User: The target is the CarD family transcriptional regulator from Neglectibacter timonensis: MFQLGEHVMHPQQGVCKITDRITMDAREYYVLSPLSDHKLKLYIPILSSKKIGVRVLASEAELRSLYQEAEQADTPWIADRNARFRLYDESVQNGDLLEILKLSKMLHARRKEKLLTGRDKSFLDCVSRCTLSEFNFVCSGIS

The starting binder is a nanobody, numbered sequentially along its chain: QVQLQESGGGLVQPGGSLRLSCAASGTNVEENDMGWYRQAPGKERELVASIKKLIEIKYAESVEGRFTISRDNVKNTLYLQMNSLKPEDTAMYYCRDMTTGSWGQGTQVTVSS

Modelled complex:
């Protein structure tokens, strides 16, 4: 159970602040305010929050360790489009930050060659913004 | 083929209410990410509200507390209840199946005295 004022990670919106806990239509919701977009309010059913992919923030030590591990990992291009897209979906749904960072590294290397599909670009843009949001908040003290 | 037909727009005075409906076919409003967008003259189309499969709801801050998105799974219809309407809410309102990317044709909402 998350607390009011707590910061959490949303898989599409990045770091969000929990600003309220309300009941609508006999369901309890967290109200989230994304740090990157103050024009939005998100209502997340509490009972489905984990399935939606809302999670606690990683610690600074965890983030620095995962970034270092991803930097050192071999990230060869995955040519099979279906295999690649499946990994995107699984990494986000499972909240597997290490895998997300490895996929981002793979995609950044390929982007210079202008060989990415629209789905590749969409994934990269989303996860890059979200991972940067988390790193900046946790490691740089930016709120 | 996904077909989305909006209705319920019109002329209303400030402070009034309207309920927009979006009748859907060829898609399942319960299973897909569904949303309402609006476009005022000279502006880009913007998200007003959305509801996802797991009942995750998103509102633009400018309408939060005044507008309510909902759906009727039996009628396969998406709704937008708009209360406390302001002149700034004047726009063409579009239903969107955000999973497929399909758009409705829109319904005009005009708020003026």
């Amino acid at each position: 159970m998350f607390q009011l004022g707590e910061h959490v990670m949303h898989p599409q919106q990045g770091v969000c602040k929990i600003t309220d806990r309300i009941t609508m239509d006999a369901r309890e919701y967290y109200v989230l305010s994304p740090l990157s977009d103050h024009k939005l309010k998100l209502y997340i059913p509490i009972l489905s929050s984990k399935k939606i992919g809302v999670r606690v923030l990683a610690s600074e030590a965890e983030l620095r360790s995962l970034y270092q591990e991803a930097e050192q990992a071999d990230t060869p291009w995955i040519a099979d489009r279906n295999a690649r897209f499946r990994l995107y979906d699984e990494s986000v749904q499972n909240g597997d930050l290490l895998e997300i960072l490895k996929l981002s590294k793979m995609l950044h290397a390929r982007r210079k060659e202008k060989l990415l599909t629209g789905r590749d670009k969409s994934f990269l843009d989303c996860v890059s913004r979200c991972t940067l949001s988390e790193f900046n908040f946790v490691c740089s003290g930016i709120s | 083929q996904v077909q989305l037909q909006e209705s319920g727009g019109g002329l209303v005075q400030p402070g009034g209410s309207l309920r927009l409906s979006c009748a859907a076919s060829g898609t399942n409003v319960e299973e897909n990410d569904m949303g309402w967008y609006r476009q005022a003259p000279g502006k880009e189309r913007e998200l007003v509200a959305s509801i996802k499969k797991l009942i995750e709801i998103k509102y633009a801050e400018s309408v939060e507390g005044r507008f309510t998105i909902s759906r009727d799974n039996v009628k396969n219809t998406l709704y937008l209840q708009m209360n406390s309407l302001k002149p700034e809410d004047t726009a063409m309102y579009y239903c969107r199946d955000m999973t497929t990317g399909s758009w409705g044709q829109g319904t005009q909402v005009t708020v003026s005295s």

Expert: Every structure and outcome here is a computed prediction, not a measurement.

User: Does mutating binder leucine 54 to isoleucine give a stronger or weaker binder?

Expert: Far weaker, by prediction. Leu54, in the CDR2 loop, rests against target helix residues Lys51 and Ile52, whereas this candidate cannot be placed reliably. Branching next to the backbone may fit poorly here. The starting design remains the reference.

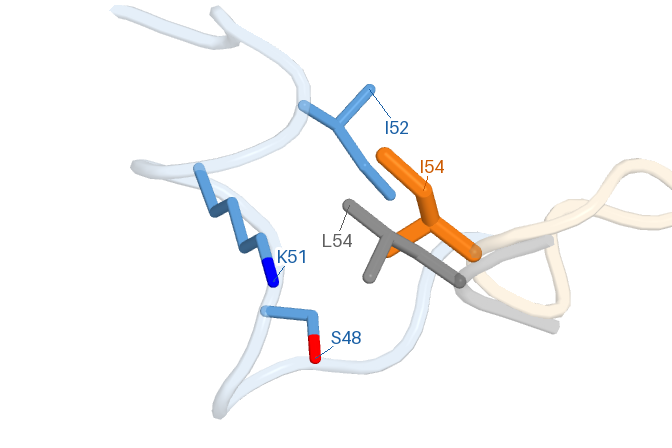
Leucine 54 to isoleucine, with the old side chain gray, the new orange, and target Ser48, Lys51 and Ile52 blue. Only one of the repeated predictions is pictured each time, with dashes for its possible hydrogen bonds; the text follows the consensus of the predictions, so the two can differ.

User: Which way does binding move with asparagine 28 to serine, isoleucine 57 to leucine and lysine 58 to leucine?

Expert: Upward in the prediction, making this the reference. Leu57 keeps the backbone hydrogen bond and packing with target Tyr43, while position 28, in CDR1, still lacks a lasting contact. Leu58, like the lysine, meets target Leu40 and Leu42. It may suit that greasy patch better than a charge does, but no mutation is isolated.

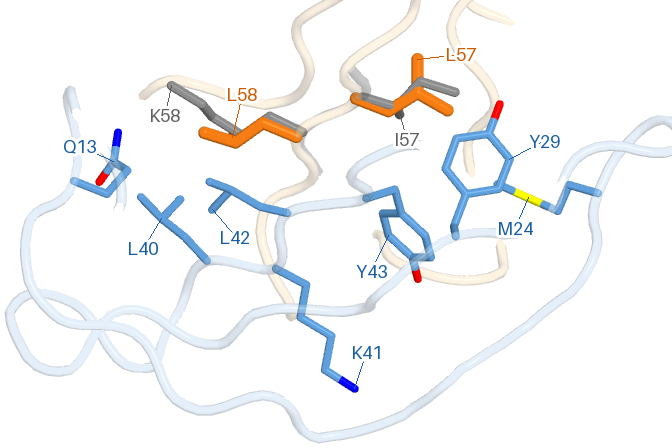
Isoleucine 57 and lysine 58 to leucines, near target Leu40, Leu42 and Tyr43.

User: True or false: aspartate 33 to histidine would favor binding.

Expert: False; predicted binding is about unchanged, and the reference stays. Neither residue engages the target steadily from this CDR1 position. Binder Leu57 picks up target Tyr29, without evident benefit.

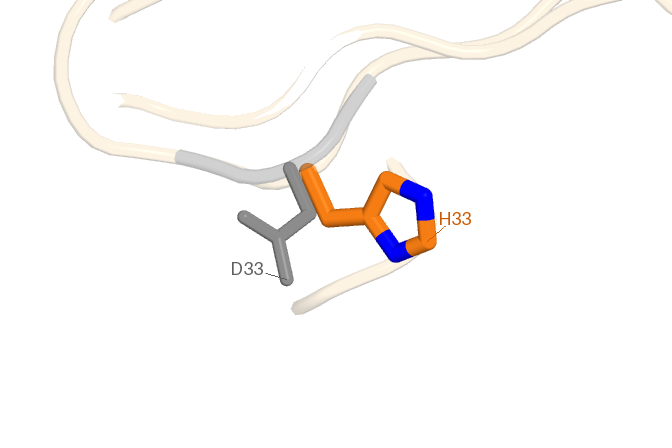
Aspartate 33 to histidine, with no target residue close enough to draw.

User: Is the isoleucine 55 to glycine candidate stronger or weaker than the reference?

Expert: Stronger, as modelled, and it becomes the reference. Both residues only graze target Arg27, Tyr29, Tyr43 and Pro45, so the contacts do not explain the gain. Removing a bulky, branched side chain might ease the CDR2 turn.

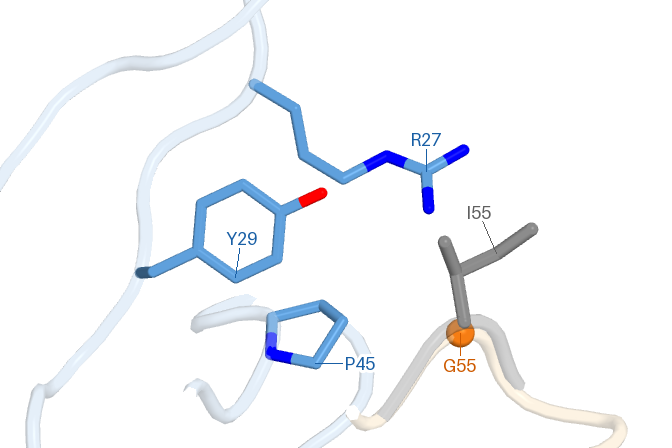
Isoleucine 55 to glycine, near target Arg27, Tyr29 and Pro45.

User: Where does binding go with glycine 55 to serine, leucine 57 to phenylalanine and tyrosine 59 to phenylalanine?

Expert: Downward, by prediction, so the reference holds. Ser55 gains a hydrogen bond to target Arg27, Phe57 spreads across target Met24, Tyr29 and Tyr43, and Phe59 preserves the tyrosine's contacts. The added interactions leave the decline unexplained.

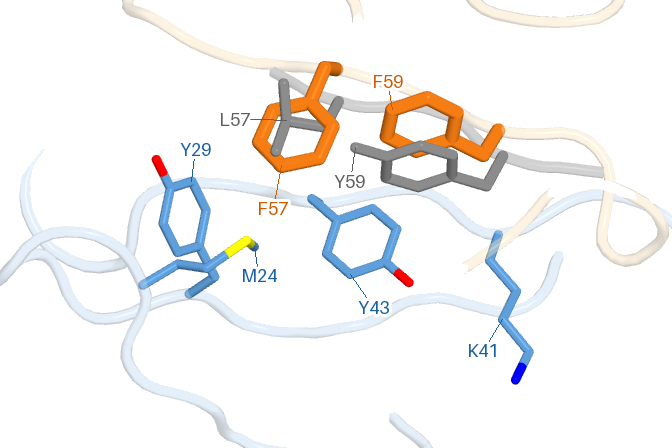
Leucine 57 and tyrosine 59 to phenylalanines, near target Met24, Tyr29, Lys41 and Tyr43.

User: True or false: glycine 55 to asparagine, leucine 58 to glutamine, tyrosine 59 to glycine and glycine 101 to glutamate would together favor binding.

Expert: True in the prediction, and all four carry forward into the reference. Asn55 settles against target Arg27, and Gln58 keeps target Leu42 but releases Leu40. Gly59 gives up packing with target Tyr43 while retaining the backbone bond to Lys41. Position 101, in CDR3, stays unengaged.

Elsewhere, binder Lys52 loses a hydrogen bond to target Gln12, and framework Glu64 trades one with target Tyr43 for a salt bridge to Lys41. The credit cannot be divided among these changes.

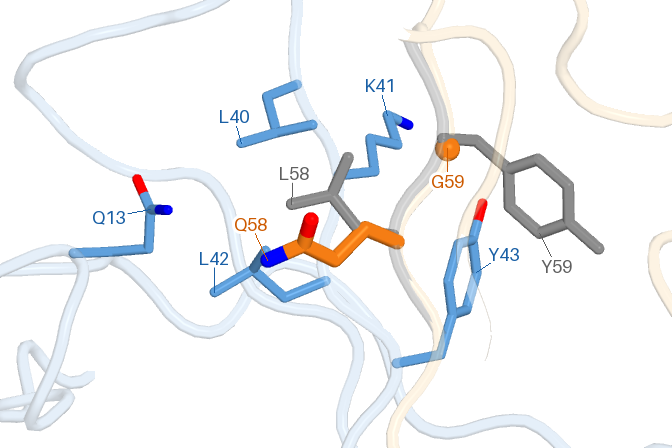
Leucine 58 to glutamine and tyrosine 59 to glycine, near target Leu40 through Tyr43.

User: Stronger or weaker with leucine 54 to isoleucine, asparagine 55 to leucine, glutamine 58 to asparagine and glycine 59 to proline?

Expert: Far weaker, as computed, with no dependable placement. Ile54 has already been damaging alone. Proline also lacks an amide hydrogen and could disrupt backbone pairing with target Lys41.

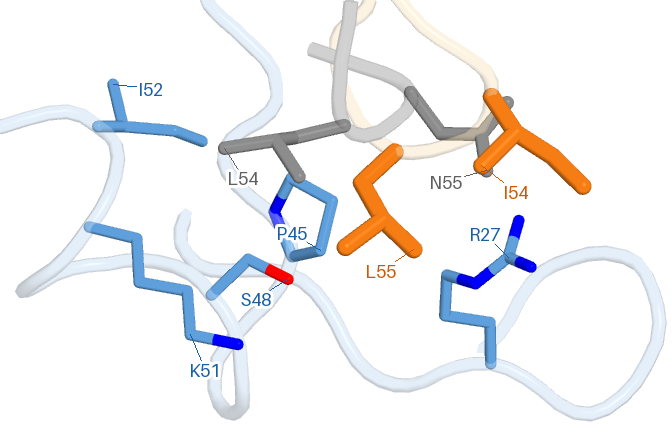
Leucine 54 to isoleucine and asparagine 55 to leucine, overlaid on the reference pose near target Arg27, Lys51 and Ile52.

User: Which direction does binding take with glutamate 56 to asparagine?

Expert: Sharply downward in the prediction. Glu56, in CDR2, hydrogen-bonds to target His10 and lies against Ile44 and Ile52. Asn56 keeps only target Ile52, and binder Glu64 loses its salt bridge. The shorter, neutral side chain probably cannot reach the histidine, and a new hydrogen bond from Asn55 to target Tyr29 does not compensate.

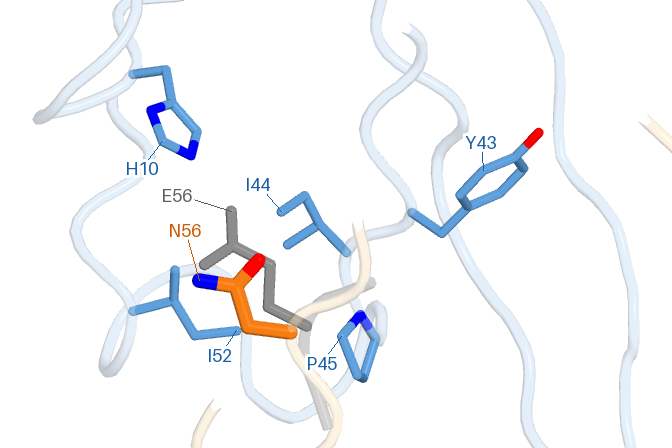
Glutamate 56 to asparagine, near target His10, Ile44 and Ile52.

User: True or false: serine 28 to threonine, asparagine 32 to serine, glycine 59 to tyrosine and glutamate 101 to glycine would favor binding.

Expert: False; modelled binding stays about level, and the reference stands. The CDR1 and CDR3 positions have no stable contacts before or after. Tyr59 regains target Tyr43, while binder Glu64 swaps its salt bridge for a hydrogen bond to that tyrosine, possibly an even trade.

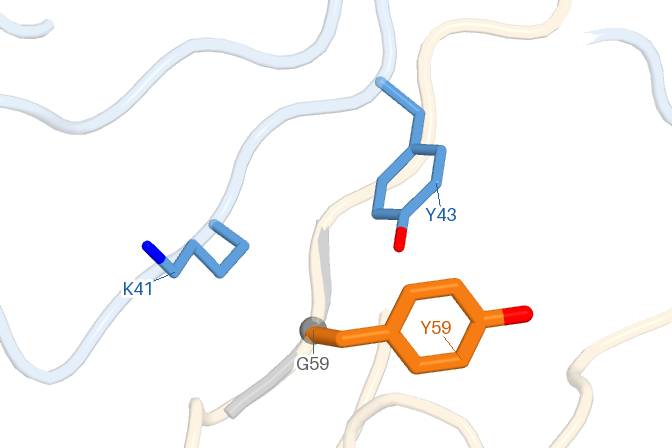
Glycine 59 to tyrosine, near target Lys41 and Tyr43.

User: Is a candidate with asparagine 55 to aspartate, glutamate 56 to asparagine and glycine 59 to tyrosine stronger or weaker?

Expert: It is predicted to be much weaker. Asp55 forms a salt bridge with target Arg27 and Tyr59 leans on target Tyr43, but Asn56 again loses target His10 and Ile44. Given its effect alone, Asn56 is the likely cause.

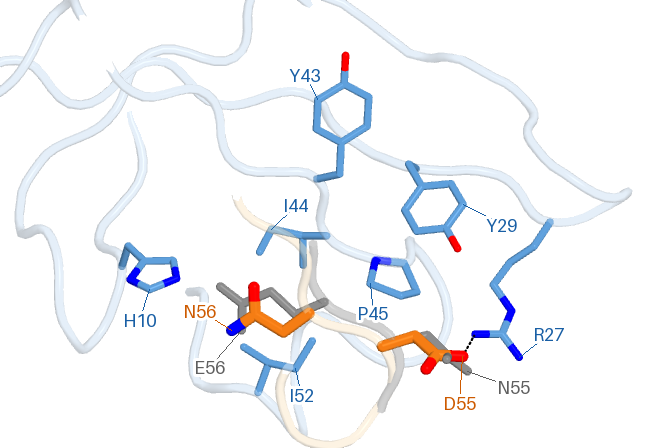
Glutamate 56 to asparagine and asparagine 55 to aspartate, near target His10, Arg27 and Ile44.

User: How does binding move with leucine 54 to phenylalanine, asparagine 55 to threonine, glutamate 56 to aspartate and leucine 57 to isoleucine?

Expert: Steeply downward, by prediction, leaving no trustworthy pose to inspect. Asp56 keeps the charge but may fall short of target His10, though any of these mutations could contribute.

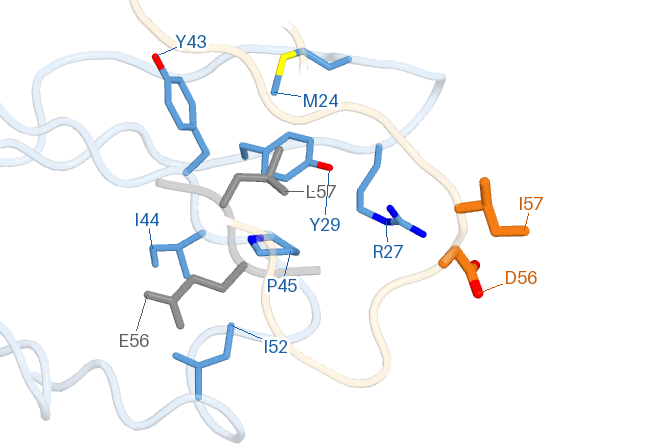
Glutamate 56 to aspartate and leucine 57 to isoleucine, overlaid on the reference pose near target Tyr29, Tyr43 and Ile44.

User: True or false: leucine 54 to asparagine would favor binding.

Expert: False; expected binding is about the same, so Leu54 stays. Asn54 holds target Ile52 but not Lys51, and binder Glu56 slips off that isoleucine. Asparagine, like leucine, branches farther from the backbone than isoleucine, suggesting that shape matters more here than greasiness.

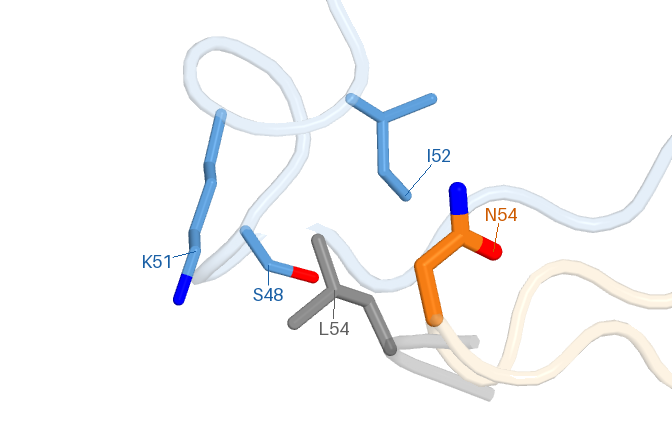
Leucine 54 to asparagine, near target Ser48, Lys51 and Ile52.

User: Does glycine 59 to valine make the binder stronger or weaker?

Expert: Neither; it is predicted to be on par, and the reference is kept. Val59 retains the backbone bond to target Lys41 and adds packing with Tyr43. Binder Glu64 again exchanges its salt bridge for contact with that tyrosine, perhaps offsetting any gain.

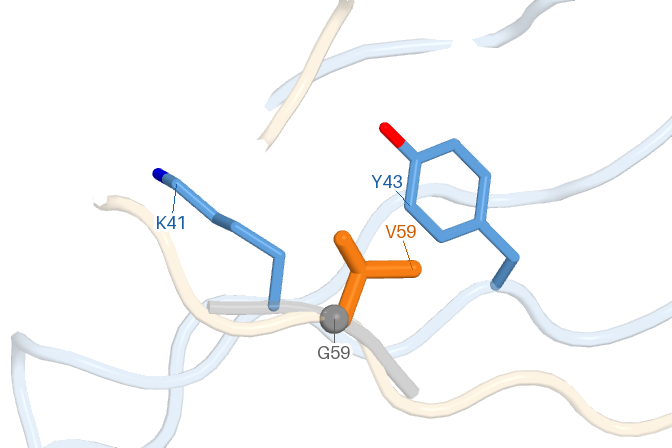
Glycine 59 to valine, near target Lys41 and Tyr43.

User: Which way does binding go with leucine 54 to tyrosine, glutamate 56 to alanine and leucine 57 to tyrosine?

Expert: Downward, as computed. Tyr54 adds target Ser48 and Tyr57 adds target Met24, but Ala56 loses the bond to target His10 and merely brushes Ile44 and Ile52. That loss plausibly outweighs the extra aromatic packing.

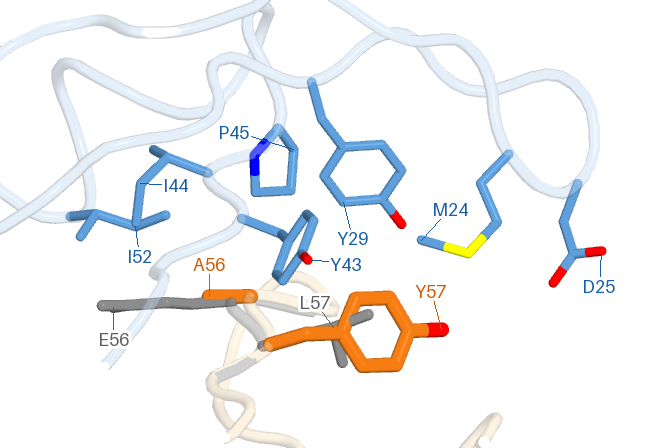
Leucine 57 to tyrosine and glutamate 56 to alanine, near target Met24, Tyr43, Ile44 and Ile52.

User: True or false: lysine 52 to glutamate, leucine 54 to phenylalanine, asparagine 55 to valine and leucine 57 to tyrosine would favor binding.

Expert: False; they are predicted to disfavor it greatly. In the reference, binder Lys52 only skims target Gln12, while the other three pack into the interface. This candidate finds no reliable pose, so contacts cannot identify the cause.

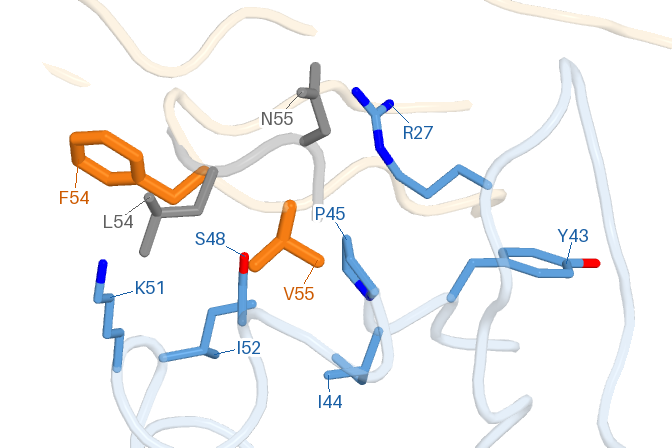
Leucine 54 to phenylalanine and asparagine 55 to valine, overlaid on the reference pose near target Arg27, Lys51 and Ile52.

User: Stronger or weaker with glutamate 56 to histidine, leucine 57 to isoleucine and glycine 59 to tryptophan?

Expert: Far weaker in the prediction. His56 still hydrogen-bonds to target His10 and meets Ile44 and Ile52. Ile57 keeps its backbone bond but loses packing with target Tyr29 and Tyr43, while Trp59 rests on the latter. The missing carboxylate or the lost packing could matter, but neither is isolated.

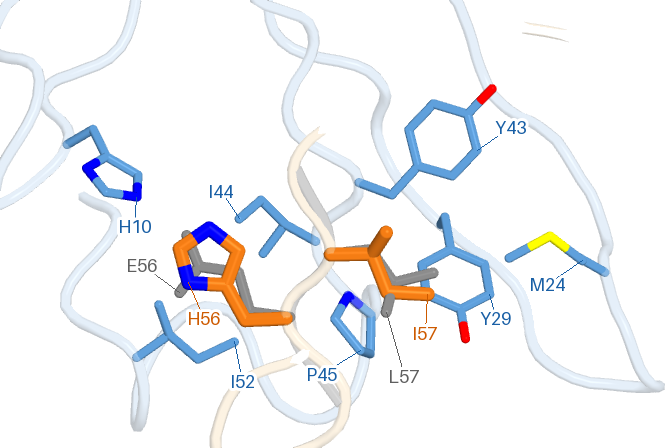
Glutamate 56 to histidine and leucine 57 to isoleucine, near target His10, Tyr29 and Tyr43.

User: Where does binding move with leucine 54 to isoleucine, asparagine 55 to leucine and leucine 57 to tryptophan?

Expert: Far downward, as modelled, with no credible placement on the target. Ile54 does the same alone, so this says little about Leu55 or Trp57.

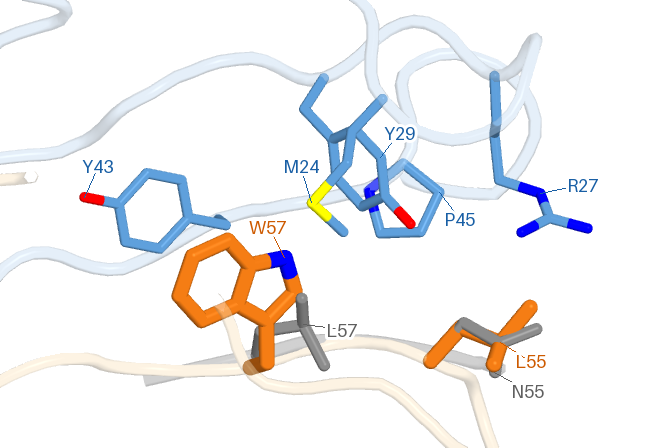
Leucine 57 to tryptophan and asparagine 55 to leucine, near target Arg27, Tyr29 and Tyr43.

User: Which design comes out best?

Expert: The standing reference, which differs from the start by Ser28, Asn55, Leu57, Gln58, Gly59 and Glu101. It has a confidently modelled interface and is predicted to bind far better than the start: QVQLQESGGGLVQPGGSLRLSCAASGTSVEENDMGWYRQAPGKERELVASIKKLNELQGAESVEGRFTISRDNVKNTLYLQMNSLKPEDTAMYYCRDMTTESWGQGTQVTVSS

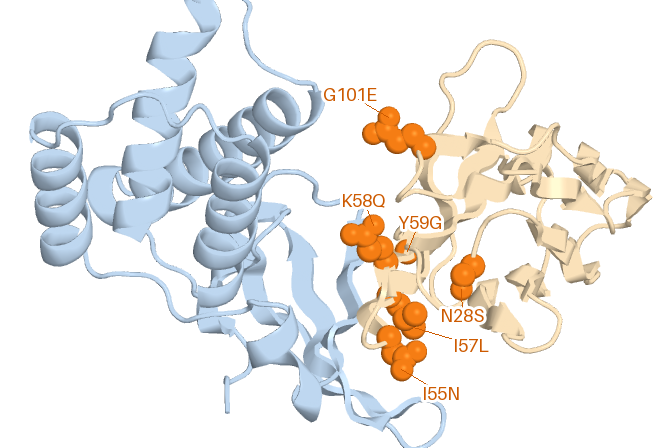
The final complex, with the target pale blue, the binder pale orange and side chains changed from the start as orange spheres.

User: What does this target want from a binder?

Expert: The predictions favor backbone pairing along the target's strand and adjoining loop: binder Leu57 with target Tyr43, Gly59 with target Lys41, and framework Glu61 with target Lys39.

The clearest side-chain preference is binder Glu56, which reaches target His10 while lying against Ile44 and Ile52. Every candidate that replaces it fares worse. Position 54 suits leucine or asparagine against the target helix, and Leu57 fits against target Tyr29 and Tyr43. Glycine improves on isoleucine at 55, while Asn55 beside target Arg27 and Gln58 beside target Leu42 are supported only in combination. Position 59 tolerates glycine, valine or tyrosine, with binder Glu64 turning to target Lys41 or Tyr43.

The predictions argue against isoleucine at 54 and shortening Glu56. Less certainly, since they appear only alongside other mutations, they also disfavor proline at 59 and aromatic rings at 54 or 57, even where those rings add contacts.